Designing a minibinder for a DinB-like protein

How does a small protein hold on to a surface that is rich in negative charge and made largely of loops? Acidic side chains and exposed backbone are comfortable in water, so a binder that covers them must offer something in return, while also fitting the prolines and other nonpolar groups scattered among them. That is the problem at this site on a DinB-like domain-containing protein from Chloroflexota.

The target, possibly one domain of the full protein, is: MESNELIIDGLGRVNQLLHRVLKDLPFEMLNEMPSKDTNSISWLLWHLTRVQDHHLSDLEGVPQLWVSSNFYAQFEMDPNGDETGNGHTIEQVKAFNVKDSMLLTRYNDAVFARAKRYLPQLTCKDFNRVLDEPQYDPMPTVGVRLVSVLSDNTQHVGQALFVRGMLQGFGWRV

The starting design, a minibinder of 64 residues, is: GKKVYFYFFIPKEKLEKVIEETLKLGKELGLVNIPPKNKPGKYIIRRNRKRKDRVELLITFEVA

A model of the two together, with the target as the first chain:
């Protein structure tokens, strides 16, 4: 199994879990924070998808789907590609409101479909290319960046599943 | 009002001209430029780490 195939398989599992956490989710729970200091399901799923879109688009050298496919308009948000939710305050999380869970599934499906088209084009040499990020020591490679995206996405989708369990109680399946 | 977004992914040498023409067009159309929050100026510029020869430009207007 090639390195690109491992990343695709991992991101595919994130996509499947995103669909699972949203399946039959009551609308009142979509934007609900289970306590005053926690992220909502909608914010977590939006954030993880923004992270994948942001980094994969940067690696490929193309605009993010957030802009090029007008997802920002569907979410009623700004097309600013720097906005991924990183560093959001609790007040910004409280204000985050998705009106239809289908927006989250459509956006993640589109970003993952793009990953499935792009990642097979990467060679071993491409995976070893050092990214120009001098704030890190050592500077990450493309492969290291892709693992970072997978790790981030897996953590956040896991958090979304945990939040749904908190809201619906014991017995909701993962 | 409604917001109108002008988005470009262009060679960096075209940036100044596209900014000038877009701001001029917005004014001619009676649109009001909306400065970016938390950033100086009338537009947002994003660098691309792989395509260092290109930039993203976002200029936001509002219908008067």

Every structure and verdict here reflects how a predictive model sees the interface, and none comes from an experiment.

At the outset, the binder's first strand lays Y5, Y7 and F9 against the target's P63, V67, Y72 and P79. The binder's K39 and R46 pair with target D82, and its loop from R47 to K52 runs beside target residues 58 to 61, D132 and E133. Each candidate is made from the incumbent, the best design so far, and compared with it.

Q: The binder's loop residue K50 rests against target E60 and G61. What does K50->A do?

A: It ranks better and becomes the incumbent. A50 only grazes the target from D58 to G61. The lysine had no salt bridge despite the nearby acids, so trimming it probably costs little and may let the loop settle more easily.

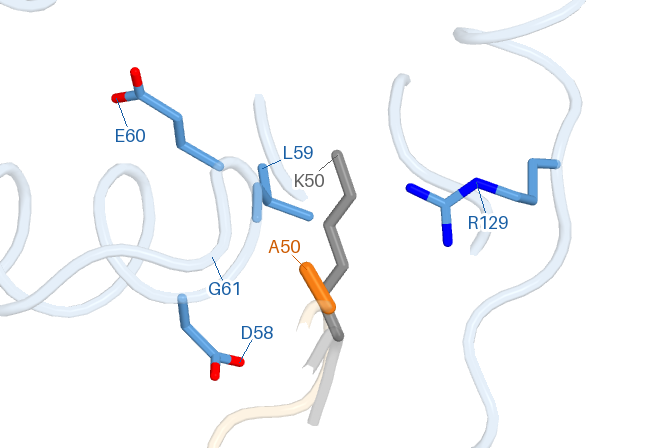
K50->A beside target D58, L59, E60 and G61, with the old side chain in gray, the new one in orange and target residues in blue. Dashes in these pictures mark polar contacts in a single prediction; some don't hold up in repeat predictions, and the text doesn't count them.

Q: In the same loop, binder R49 lies against target D58 and E133, forms salt bridges with both, and has a backbone hydrogen bond to D58. How does R49->N fare?

A: The replacement is predicted to improve binding and is kept. N49 gives up the salt bridges, retains the backbone bond and touches target L131, while binder K52 now leans on target D132. Exposed salt bridges often yield little, and the starting arginine also sat near the target's positive R145. A short, neutral side chain may simply fit more comfortably.

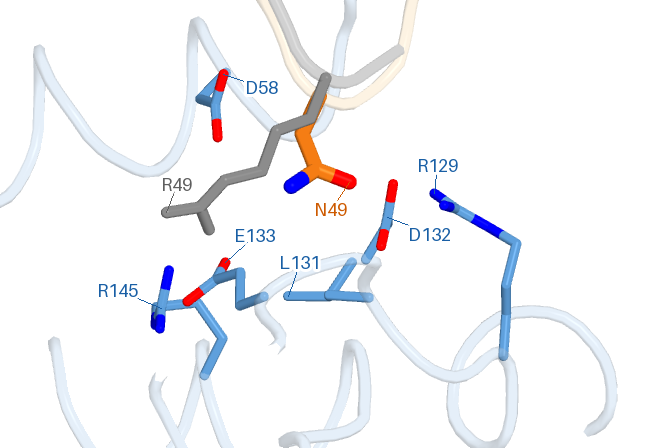
R49->N among target D58, R129, L131, D132, E133 and R145.

Q: R46, on the binder's third strand, hydrogen-bonds to target H54, contacts G81 and D82, and pairs its charge with D82. Binder N49 meets target D58 and L131. What comes of R46->T + N49->Y?

A: This candidate ranks far worse, and the model cannot place it on the target with confidence. Threonine lacks arginine's reach and charge, and tyrosine is much bulkier than asparagine, but this pair alone cannot tell us which matters.

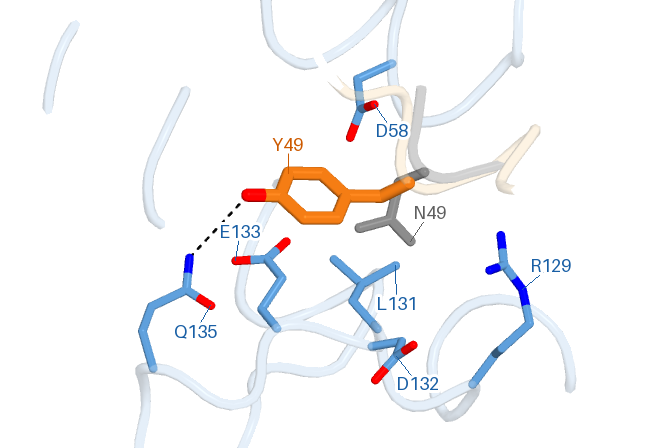
The N49->Y replacement of this pair, with target D58, R129, L131, D132, E133 and Q135.

Q: Suppose binder R46 stays, and only the asparagine that meets target D58 and L131 changes. What about N49->Y?

A: It scores far below the incumbent. Y49 lies against target E133, without the backbone bond to D58 or the contact with L131. Other contacts shift too: binder K3 and R46 gain salt bridges to target D78 and D58, but binder E56 comes near the like-charged D58, and K52 leaves target D132. The ring probably displaces the loop. Tyrosine alone is enough for a large drop, which leaves the threonine's effect unknown.

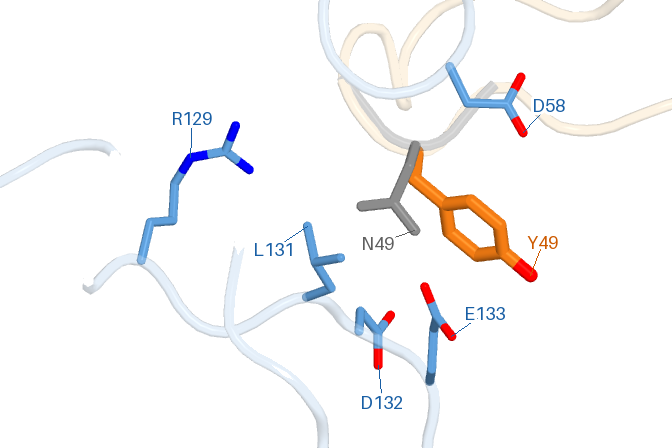
N49->Y alone, near target D58, R129, L131, D132 and E133.

Q: Binder R46 reaches target H54, G81 and D82. How does R46->L compare?

A: By the model, it is less likely to bind. L46 still touches G81 and D82, but the hydrogen bond and salt bridge are gone. Binder I44 gains a contact with target N80, and K52 loses its contact with D132. The arginine's charged tip evidently contributes something that a hydrocarbon cannot.

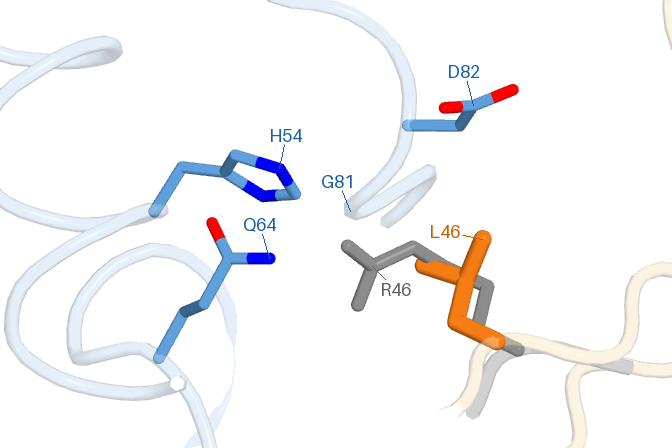
R46->L facing target H54, Q64, G81 and D82.

Q: On the binder's first strand, Y5 sits against target Y72, D78 and P79 and hydrogen-bonds to D78. What follows from Y5->L?

A: The candidate is far inferior by the score, with no reliable placement on the target. Leucine is nonpolar but has neither a flat ring nor a hydroxyl, so it plausibly cannot cover this patch as tyrosine does.

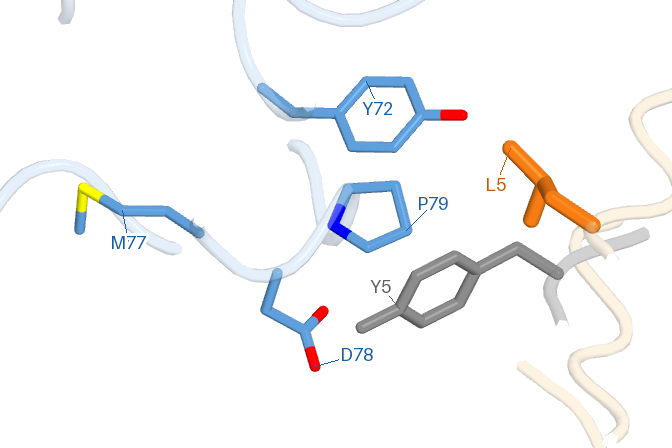
Y5->L with target Y72, M77, D78 and P79.

Q: Further along that strand, binder Y7 covers target P63 and V67. What is the effect of Y7->E?

A: It is predicted to impair binding severely, and the model finds no convincing arrangement for the complex. A carboxylate is a poor partner for proline and valine, and the acidic surroundings probably make it less welcome still.

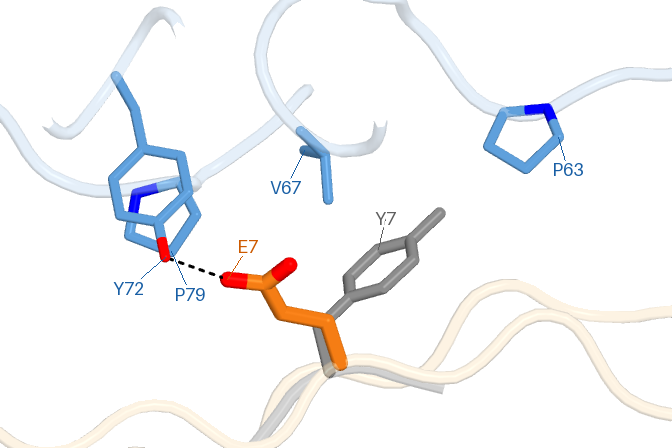
Y7->E near target P63, V67, Y72 and P79.

Q: Neither I10, on the binder's first strand, nor L23, on its first helix, is in steady contact with the target. Where does I10->L + L23->F rank?

A: It scores above the incumbent, and both replacements are carried forward. Neither new residue holds a contact with the target, although binder K3 gains a salt bridge to target D78. A change in the binder's internal packing might position the strand better, but the contacts do not establish this, and neither replacement can be credited separately.

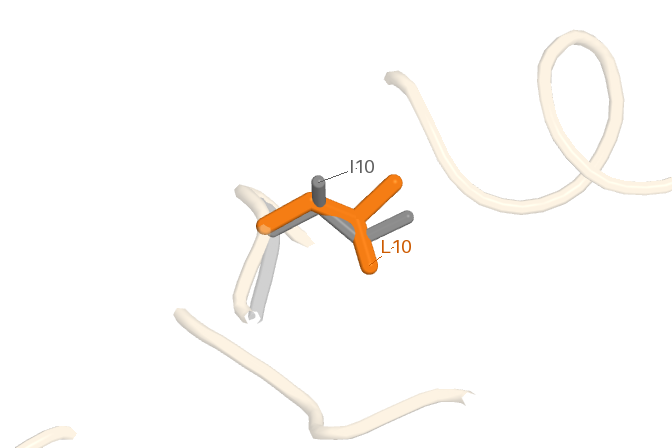
I10->L, with no target residue near enough to be drawn.

Q: The binder's loop residue R47 hydrogen-bonds to the backbone of target D132. What happens with R47->I?

A: The candidate ranks far worse, and its position on the target becomes uncertain. Isoleucine's side chain cannot donate a hydrogen bond, so the loop probably loses a tether. Branching close to the backbone may also disturb the loop's shape.

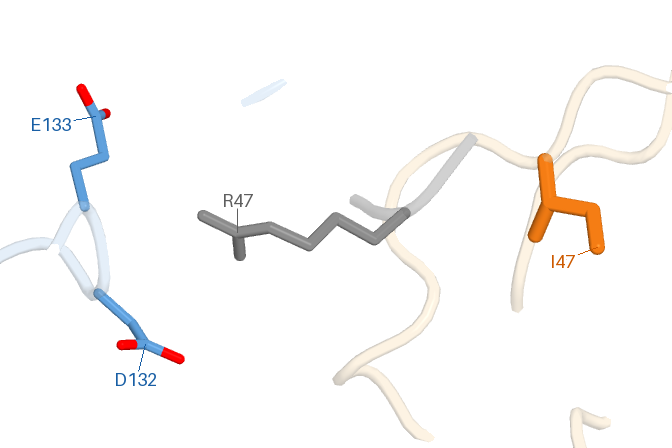
R47->I, laid onto the earlier design's pose, beside target D132 and E133.

Q: Binder K52, in the same loop, leans on target D132. How is K52->P judged?

A: The model considers it more likely to bind, and it becomes the incumbent. P52 has no steady contact with the target, so the interface does not explain the gain directly. Proline restricts the backbone and may hold the loop in a useful shape.

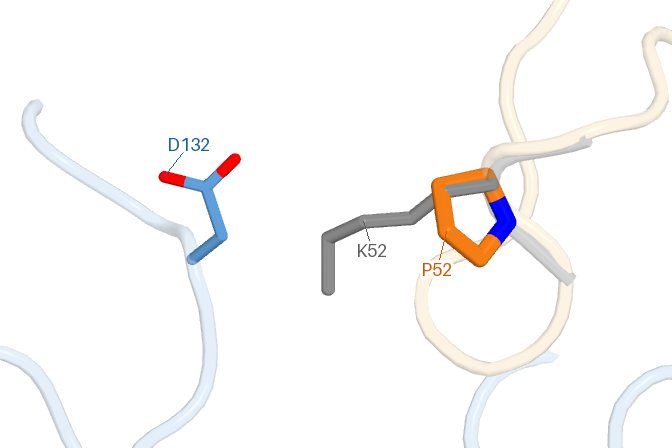
K52->P near target D132.

Q: Binder Y7 still covers target P63 and V67. What does Y7->F do?

A: It ranks about level, so the incumbent stays. F7 keeps both contacts, and binder N48 picks up a hydrogen bond to the backbone of target V62. The hydroxyl appears dispensable here, with the ring doing the work.

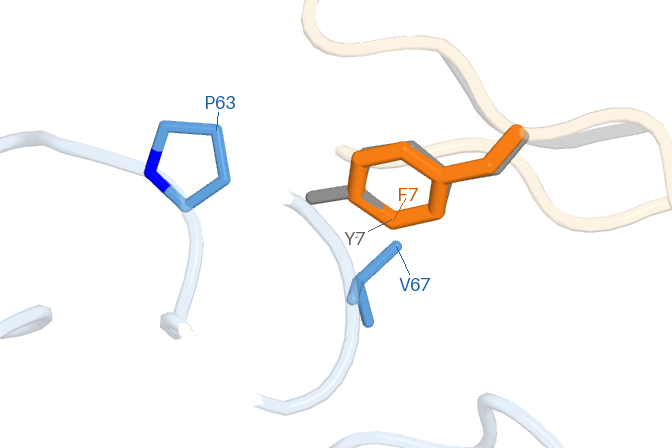
Y7->F against target P63 and V67.

Q: Binder N49 touches target D58 and L131 and keeps its backbone bond to D58. What about N49->M?

A: Methionine is inferior by the score. M49 preserves those interactions and also reaches target E133, so the contacts offer no obvious explanation. Arginine, tyrosine and methionine all extend to E133 and all trail asparagine, which suggests that a compact side chain suits this position.

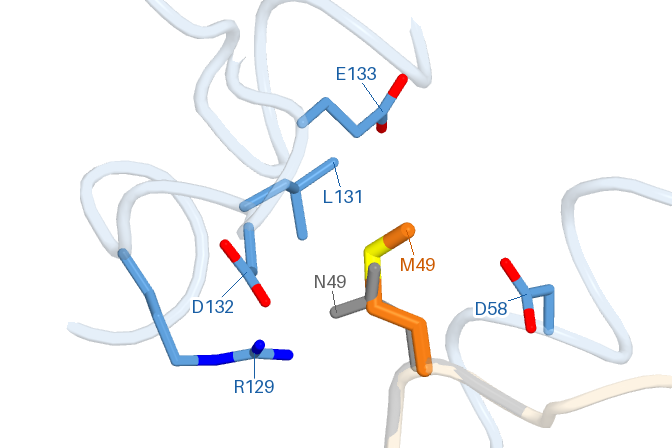
N49->M among target D58, R129, L131, D132 and E133.

Q: Binder Y5 lies against target Y72, D78 and P79, with a hydrogen bond to D78. How does Y5->E fare?

A: It scores far below the incumbent. E5 retains only the contact with P79, and brings negative charge to a patch that includes D78. Since neutral leucine also fares badly, repulsion is unlikely to be the whole story, and losing tyrosine's broad contact is the likely common cause.

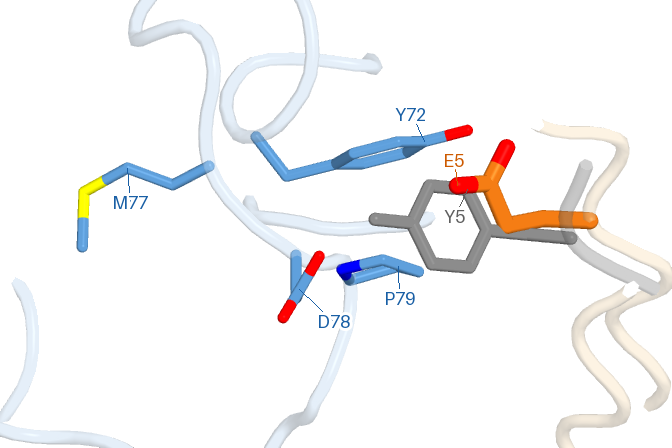
Y5->E with target Y72, M77, D78 and P79.

Q: L58, on the binder's fourth strand, touches target P79 and N80. What comes of L58->Y?

A: Predicted binding is essentially unchanged, and leucine stays. Y58 keeps both contacts and adds target G81, hydrogen-bonding to its backbone, while binder I44 meets target N80. However, binder K3 and Y5 lose their salt bridge and hydrogen bond to target D78. The gains and losses may cancel.

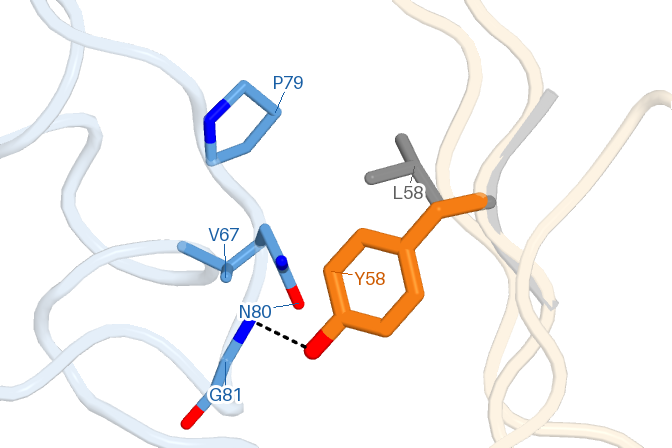
L58->Y beside target V67, P79, N80 and G81.

Q: Binder Y7 covers target P63 and V67, and the binder's loop residue K39 forms a salt bridge with target D82. How does Y7->W + K39->R compare?

A: The two designs score about the same, and neither replacement is adopted. W7 covers the same residues and R39 keeps the salt bridge. Each preserves the chemistry of its position, which probably explains the tie, though small opposing effects could be hidden.

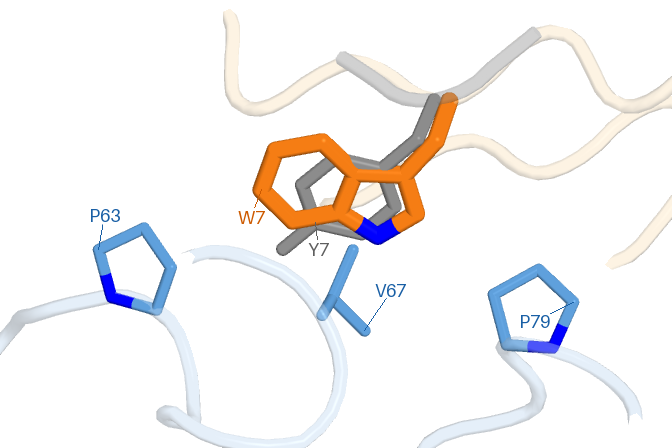
The Y7->W replacement of this pair, with target P63, V67 and P79.

Q: Binder N48 hydrogen-bonds to the backbone of target S57 and touches G61, while its neighbor N49 meets target D58 and L131. What is the result of N48->S + N49->R?

A: The pair is predicted to impair binding greatly, and no trustworthy complex emerges. Serine may be too short to reach S57, and arginine has already ranked behind asparagine at position 49. Yet the starting design sat on the target with that arginine, so we cannot assign this drop to either replacement alone.

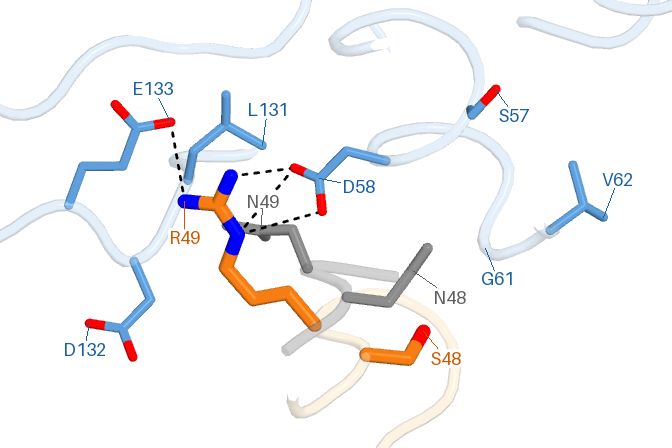
N48->S + N49->R near target S57, D58, G61, V62, L131, D132 and E133.

The best design overall carries I10->L + L23->F + R49->N + K50->A + K52->P. It ranks far better than the start, and its interface is predicted with confidence.

Its sequence is: GKKVYFYFFLPKEKLEKVIEETFKLGKELGLVNIPPKNKPGKYIIRRNNARPDRVELLITFEVA

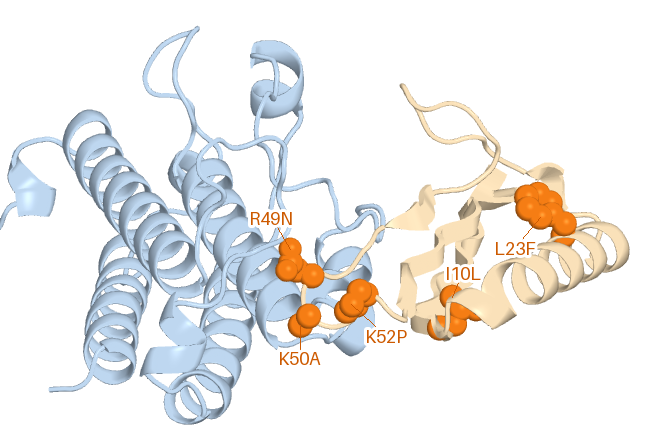
The whole final complex, with the target in pale blue, the binder in pale orange and the side chains that differ from the start as orange spheres.

What, then, does this target want? On the binder's first strand, the predictions favor tyrosine at position 5, against target Y72, D78 and P79, and an aromatic ring at position 7, over target P63 and V67. They disfavor glutamate at either position and leucine at 5. Binder position 58 accepts leucine or tyrosine beside target P79 and N80.

They favor positive charge where it has a definite partner: binder R46 reaching target H54 and D82, and binder R47 bonding to target D132, with a salt bridge there too in the final complex. Nonpolar replacements at these two positions are best avoided. Binder K3 and K39 also pair with target D78 and D82, though their necessity is untested.

In the rest of the loop, the predictions favor compact residues over further positive charge. Binder N48 bonds to the backbone of target S57, N49 and A50 make backbone hydrogen bonds with target D58, and proline suits position 52. Long or bulky side chains at binder position 49 are disfavored, even when they add contacts or salt bridges.